Q: What is the target?

A: It is a HicB family antitoxin from a Clostridium type II toxin-antitoxin system, possibly just one domain of it. The binder is a nanobody.

Q: Here are the sequences, numbered sequentially along each chain rather than by an antibody scheme.

Target: MNVKLKIPVIIYKEGDTFTAEYVGLKNIEYGYSTLEELKKDFIKGIESGIEGLVEHNLSIPDTETIIKELRGELELQSFEMIQSIEFIEYTITA

Starting nanobody: DVQLVESGGGLVQPGGSLRLSCAASESIDDVLLMAWYRQGPGEQRELVAVILLGGKTFYADSVKGRFTISRDNAKNMVYLLMSNLRPEDTAVYYCNREGEPPWGQGTQVTVSS

Structure prediction before any mutation:
């Protein structure tokens, strides 16, 4: 009953800080001063996003839904603000 | 760990063209995102082009219309076709899968008259 997901994290550079958007999880974490600090939080950010979905009685997205949302973000966002896109594997146990 | 080997860089005059290649040591059939990044002298690595599983592509504004990313899943290859090159395109270019380390050594592109 383990579900493996790959969560795309879009990392934006906004002035002197970095922001992590956890695609599919409705979670955006602002205000990191370095990429290293942001990356240390990947698992916490995913878990916070999942917790928020559960609290609001929302479904955990499947891979197809996540990729559709990533595509939408890439179509809407200024690509120049994007520092990187990193996929983080996360396993959900039932 | 997946190994990515970039090649095809070189010295080229402004307005010239190059085709970069990236050979992956493992299948890329299921890889959700392949990307090209570049790093100029004294700069942070920046995202240049993205290709998603299914073939949709995205580009930085500075390279739109000049660069084309493509993937050949059967050959485990990713390409970056660069045309109308400018001095500001001078950088080490890196292929990457899904933002995962390790990064390859990159391939140097130098655009100079």
């Amino acid at each position: 009953m383990n579900v493996k997901l790959k969560i795309p994290v879009i990392i934006y550079k906004e002035g002197d800080t970095f922001t992590a958007e956890y695609v599919g999880l409705k979670n955006i974490e602002y205000g990191y001063s370095t990429l290293e600090e942001l990356k240390k939080d990947f698992i916490k950010g995913i878990e916070s996003g999942i917790e928020g979905l559960v609290e609001h009685n929302l479904s955990i997205p499947d891979t197809e839904t996540i990729i559709k949302e990533l595509r939408g973000e890439l179509e809407l966002q200024s690509f120049e603000m994007i520092q990187s896109i990193e996929f983080i594997e996360y396993t959900i146990t039932a | 760990d997946v190994q990515l080997v970039e090649s095809g860089g070189g010295l080229v005059q402004p307005g010239g063209s190059l085709r970069l290649s990236c050979a992956a040591s493992e299948s890329i059939d299921d890889v959700l995102l392949m990307a090209w990044y570049r790093q100029g002298p004294g700069e942070q690595r920046e995202l240049v082009a993205v290709i998603l599983l299914g073939g949709k592509t995205f580009y930085a504004d500075s390279v739109k219309g000049r660069f084309t990313i493509s993937r050949d899943n059967a050959k485990n290859m990713v390409y970056l076709l660069m045309s109308n090159l400018r001095p500001e395109d001078t950088a080490v270019y890196y292929c990457n899968r899904e933002g995962e380390p390790p990064w390859g050594q990159g391939t140097q592109v130098t655009v100079s008259s």

Where is the site?

A: It spans the target's helical residues I67, L70, R71, L74, E75 and F79, the strand from Q83 to F87, and K6 on another strand. Every structure and every effect on binding here comes from computation, not experiment. Each trial is compared with the template, the best design so far.

Q: The first trial is F58→S, in the nanobody's CDR2. What happens?

A: The predicted effect is negative. The phenylalanine lies against the target's R71, L74, E75 and F79, while serine reaches only F79. A new salt bridge from binder K56 to target E75 apparently does not make up for that.

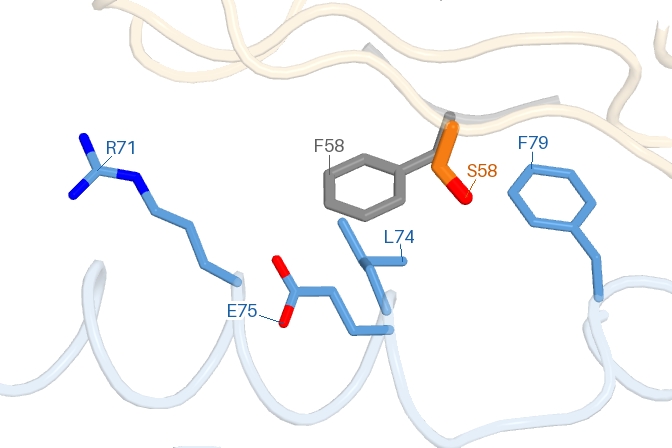
F58→S beside target R71, L74, E75 and F79, with the old side chain gray, the new one orange and target residues blue. These views use one predicted model apiece and draw its polar contacts as dashes; the description keeps to bonds found in a majority of the models.

Q: What about L32→I, in CDR1?

A: It is a predicted gain and becomes the template. Isoleucine keeps leucine's contacts with the target's I67 and F87 but leaves T63. Its branching may suit this hydrophobic patch, though the contacts alone do not explain the improvement.

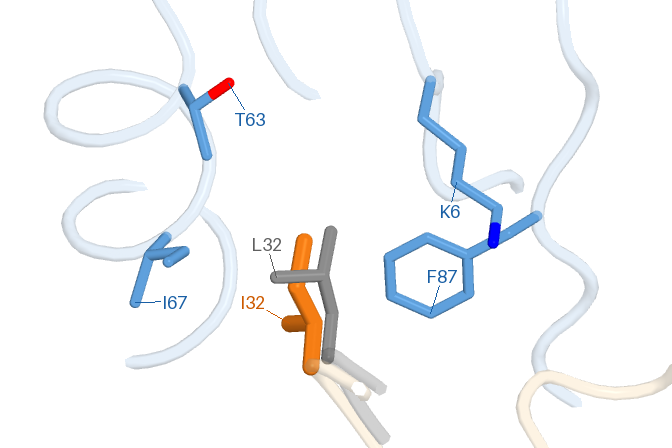
L32→I near target K6, T63, I67 and F87.

Q: And F58→N/Y59→E, both in CDR2?

A: The modelled interaction gets much weaker. Asparagine hydrogen-bonds to the backbone of target L74 and still meets F79, but gives up the ring's packing on L74 and E75. Position 59 only grazes F79 either way. Lost packing or the added charge could be responsible.

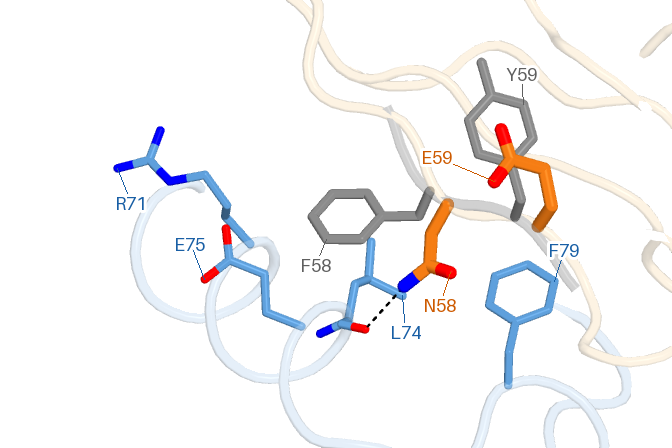
F58→N/Y59→E with target R71, L74, E75 and F79.

Q: How does L52→F/E98→L fare?

A: It is a large predicted loss, with no reliable placement of the nanobody. In the template, CDR2's L52 rests on target R71 and L74. CDR3's E98 forms a salt bridge with target K6, packs against F87 and hydrogen-bonds with it backbone to backbone. Leucine cannot form that salt bridge, and phenylalanine may crowd the helix.

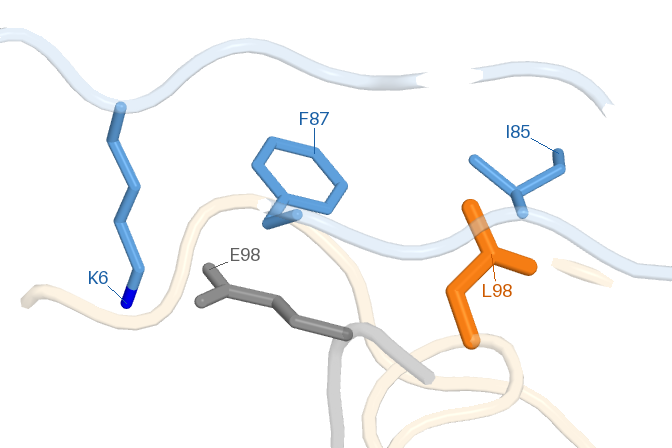
E98→L, laid onto the template's pose, near target K6, I85 and F87.

Q: What does F58→S do now that the template has I32?

A: It scores far below the template. Serine keeps target F79 but loses L74 and E75. Binder L52 picks up target L70 and binder K56 meets E75, yet these seem poor substitutes for the ring in this setting.

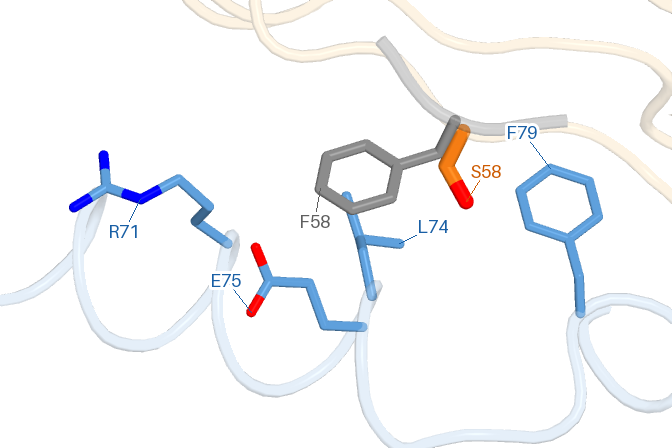
F58→S among target R71, L74, E75 and F79.

Q: Next is L52→A/Y59→P/R97→H/E98→Y.

A: This is much less likely to bind, by the model, and its pose is uncertain. Alanine shortens the side chain lying on target R71 and L74, and proline restricts the CDR2 backbone. Histidine could ease R97's repulsion with target K6, but tyrosine removes E98's attraction to it. No single cause can be picked out.

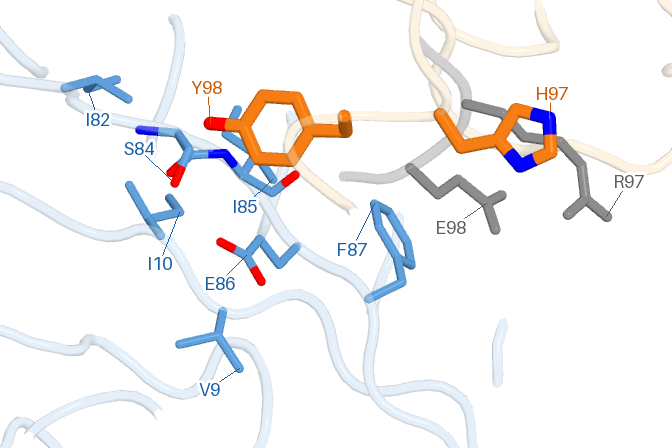
R97→H and E98→Y, laid onto the template's pose, with target S84, I85, E86 and F87.

Q: What comes of L33→G/E98→Q?

A: The predicted effect is strongly negative. CDR1's L33 covers the target's I85 and F87, whereas glycine only brushes F87. Glutamine keeps the backbone hydrogen bond to F87 but loses the packing there and the salt bridge to K6. Both probably loosen the hold on the strand.

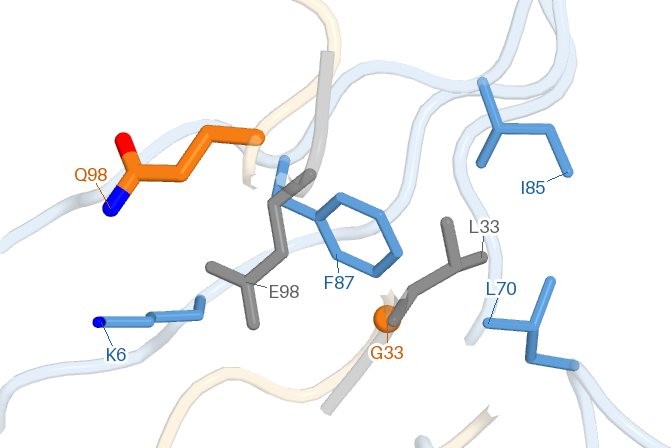
L33→G/E98→Q near target K6, L70, I85 and F87.

Q: And Y59→M alone?

A: It scores level with the template, which stays. Both side chains only skim target F79, so there seems little to gain or lose.

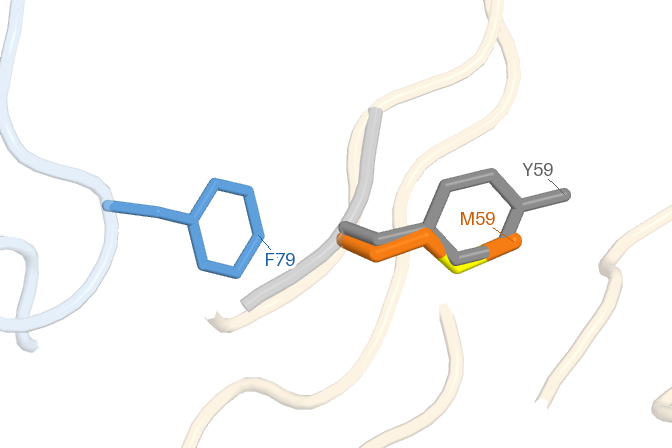
Y59→M beside target F79.

Q: What about G54→D/K56→S, in CDR2?

A: The modelled interaction gets stronger, and both substitutions join the template. Glycine has no lasting contact, but aspartate forms a salt bridge with target R71 and packs against I67. Serine settles against R71, which lysine hardly reaches. Adding an acid and removing a base plausibly suits that arginine, though their shares cannot be separated.

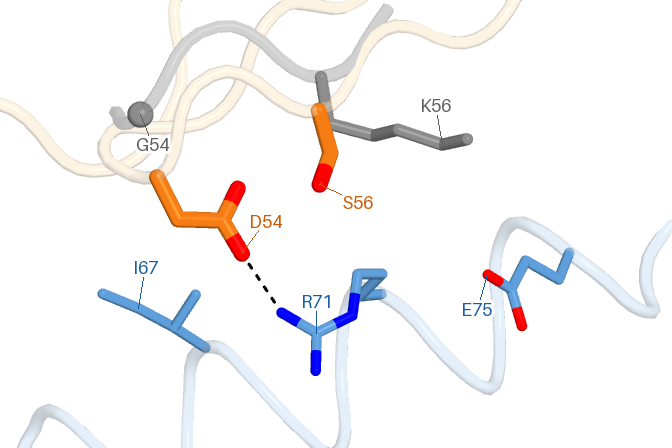
G54→D/K56→S with target I67, R71 and E75.

Q: How does I32→L/F58→N compare?

A: The prediction is essentially unchanged, so the template stays. Leucine keeps target I67 and F87 and trades T63 for K6. Asparagine holds L74 and F79 but releases R71 and E75. Perhaps the ring matters less once binder D54 and S56 engage R71.

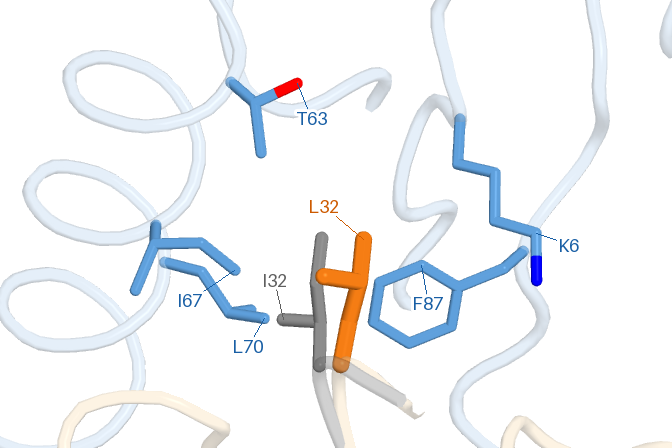
I32→L near target K6, T63, I67 and F87.

Q: Then L52→V/G99→M?

A: That is a large predicted loss. Leucine fits against target L70, R71 and L74, while the shorter valine hardly reaches the helix. Methionine, in CDR3, contacts target I85 and E86, but glycine's backbone hydrogen bond with I85 goes. So do the hydrogen bonds from binder Y37 to I85 and binder E98 to F87, suggesting that bulk at 99 disturbs the strand pairing.

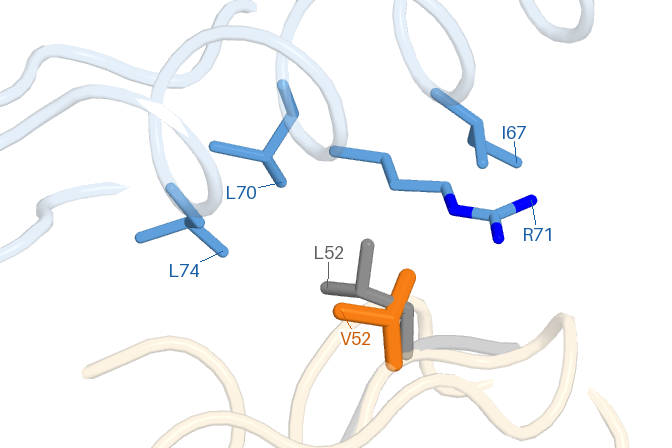
L52→V with target I67, L70, R71 and L74.

Q: What does L33→A do?

A: It scores below the template. Alanine still touches target F87 but no longer reaches I85. As the only substitution, it suggests that position 33 needs enough bulk to cover both hydrophobic residues.

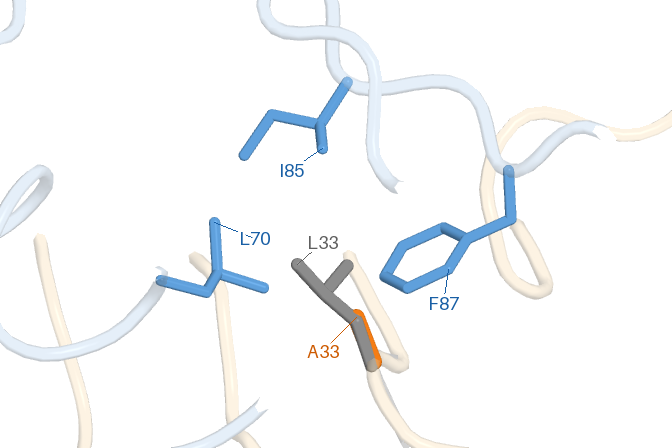
L33→A near target L70, I85 and F87.

Q: And D29→S/L33→Y/F58→S/P101→E?

A: This is more likely to bind, by the model, and all four are carried forward. Tyrosine covers target I85 and F87, as leucine does, but with an aromatic ring. Serine 58 keeps only F79, while binder V50 now reaches target L74, possibly making up for the missing phenylalanine. Position 29 stays clear of the target, and E101 just grazes target K39. None can take the credit alone, and F58→S, unfavorable by itself on earlier templates, may merely be tolerated.

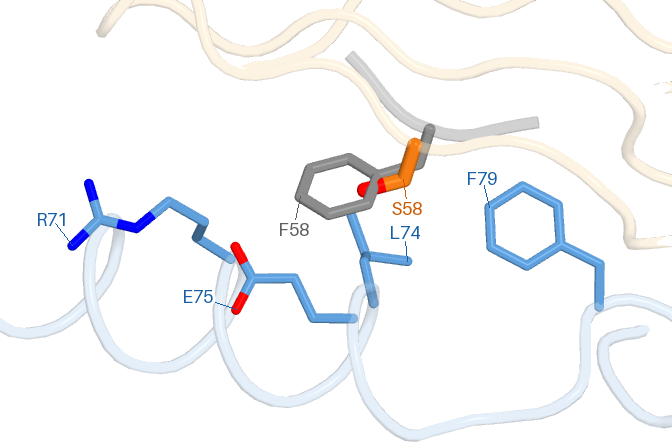
F58→S against target R71, L74, E75 and F79.

Q: What follows from Y33→K/L53→V/S58→P/Y59→F?

A: The modelled interaction gets much weaker. Lysine still lies on target I85 and F87, valine keeps I67, proline adds L74 to F79, and position 59 remains marginal. However, framework Y37 loses its hydrogen bond to target I85. A charge on hydrophobic surface or a proline in the binder's strand could be costly even where contacts survive.

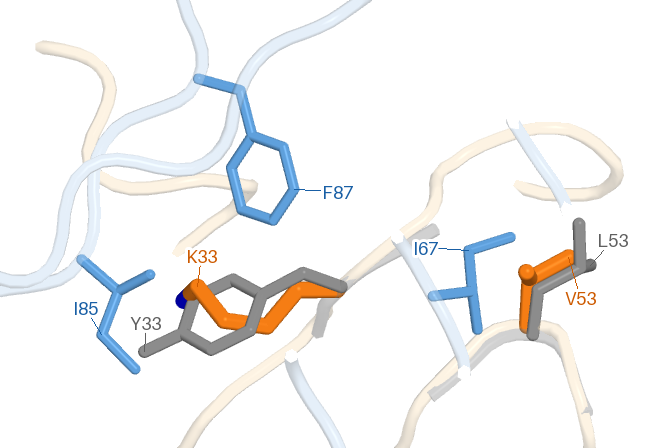
Y33→K and L53→V with target I67, I85 and F87.

Q: And D54→K?

A: The predicted effect is negative. Aspartate's salt bridge with target R71 and its contact with I67 disappear, and lysine finds no stable partner. Binder L52 also leaves target L70, and binder L53 leaves I67. Repulsion from R71 probably shifts the loop, which supports an acid here.

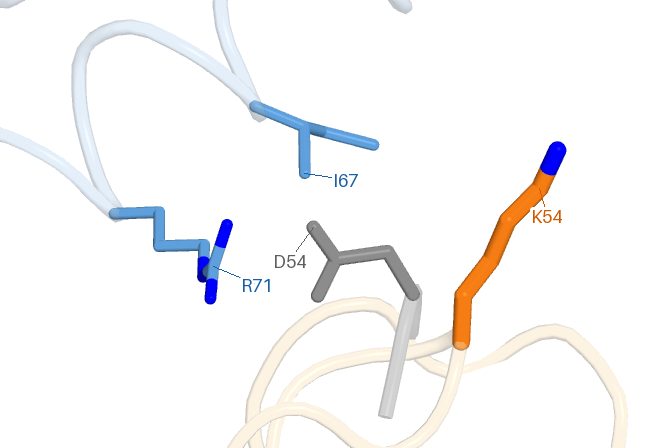
D54→K near target I67 and R71.

Q: How about I32→L/V50→Y/Y59→L/G99→Y?

A: It scores far below the template. Leucine 32 adds target K6, tyrosine 50 meets L74 and F79 as valine does, and position 59 stays peripheral. Tyrosine 99 lies on target S84 and E86 but loses the backbone bond with I85, and binder Y37 lets go of S84 and I85. This resembles the methionine variant, again casting suspicion on position 99.

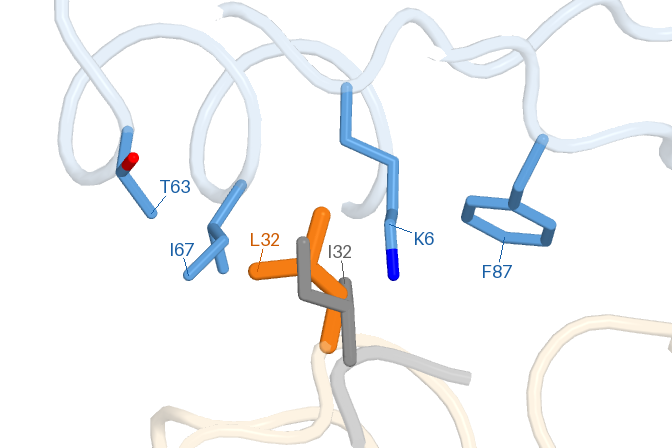
I32→L with target K6, T63, I67 and F87.

Q: What of I32→Q/Y33→F/V50→S/G99→S?

A: It is a large predicted loss. Glutamine keeps target I67 but loses F87, while phenylalanine adds L74 to I85 and F87. Serine 50 scarcely reaches L74 and F79, and binder L52 slips off L70 and L74. Serine 99 hydrogen-bonds to the backbone of I85, yet binder Y37's bond there goes again. Polar residues replacing hydrophobic ones may share the blame.

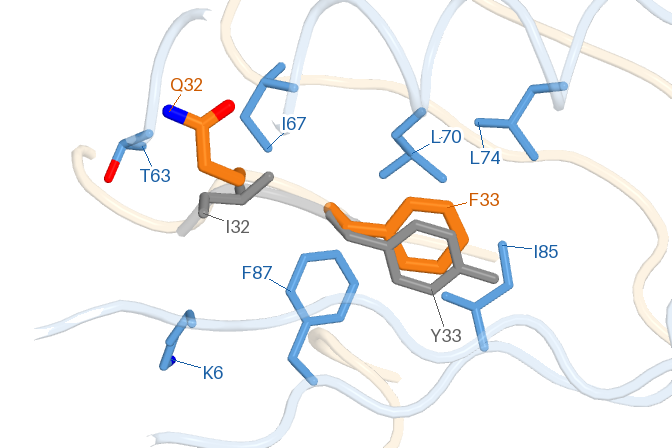
I32→Q and Y33→F near target I67, L74, I85 and F87.

Q: What does Y59→M do on this template?

A: The predicted effect is neutral, and the template stays. Methionine, like tyrosine, sits at the fringe of target F79. A hydrogen bond appears between framework Q44 and target K13, without evident benefit.

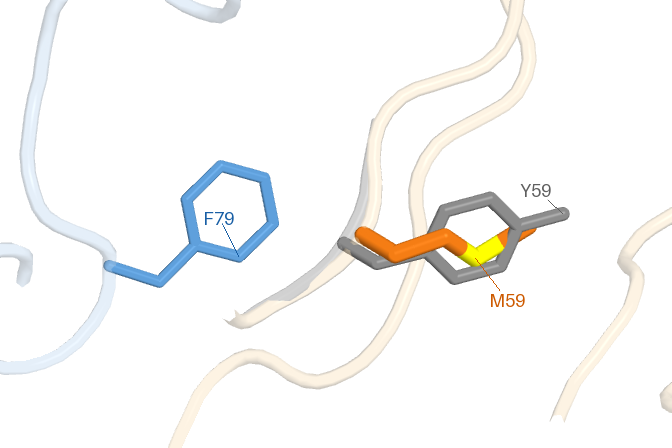
Y59→M next to target F79.

Q: And Y33→L/L53→D/S58→F/E98→Y?

A: It is much less likely to bind, by the model. Leucine keeps target I85 and F87, and phenylalanine regains L74 and E75. But aspartate 53 loses target I67, as does its neighbor D54. Tyrosine 98 still touches F87, without the backbone bond or the salt bridge to K6. These losses seem to outweigh the restored ring.

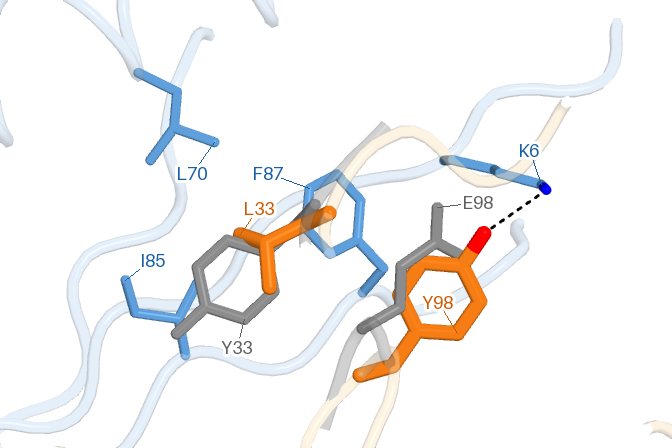
Y33→L and E98→Y with target K6, L70, I85 and F87.

Q: Which design comes out best overall?

A: The one carrying D29→S/L32→I/L33→Y/G54→D/K56→S/F58→S/P101→E. It scores far above the starting nanobody, with a confidently predicted interface.

Final nanobody: DVQLVESGGGLVQPGGSLRLSCAASESISDVIYMAWYRQGPGEQRELVAVILLDGSTSYADSVKGRFTISRDNAKNMVYLLMSNLRPEDTAVYYCNREGEEPWGQGTQVTVSS

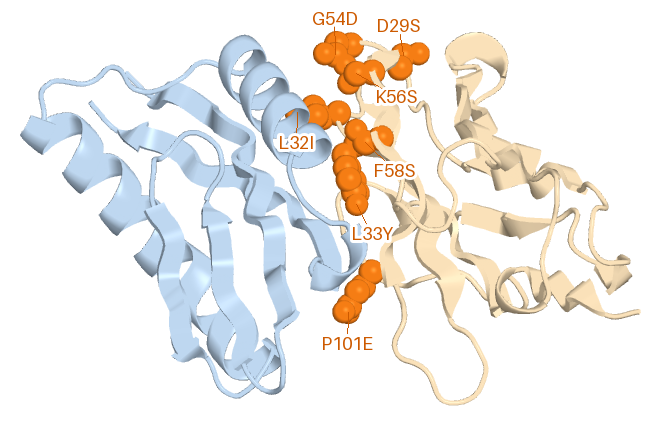
The final complex, with the target pale blue, the binder pale orange and side chains that differ from the start as orange spheres.

Q: So what does this target want from a binder?

A: The predictions favor hydrophobic cover on both strand and helix. Binder I32 spans target I67 and F87, and a large residue at 33, leucine or tyrosine, covers I85 and F87. Binder L47, V50, L52 and L53 line the surface running from target I82 and F79 to I67.

They also favor acids facing the target's bases, with binder D54 at R71 and E98 at K6, and intact hydrogen bonds from binder Y37, E98 and G99 to the target strand's backbone. Position 58 depends on context: phenylalanine is preferred in the early templates, but smaller residues appear in successful or neutral combinations once D54 and S56 are present. Position 59 accepts tyrosine or methionine.

The predictions argue against shrinking position 33 or putting lysine at 54. Every variant replacing L52, E98 or G99 also scores far lower, though always with other substitutions present, so those three are best kept.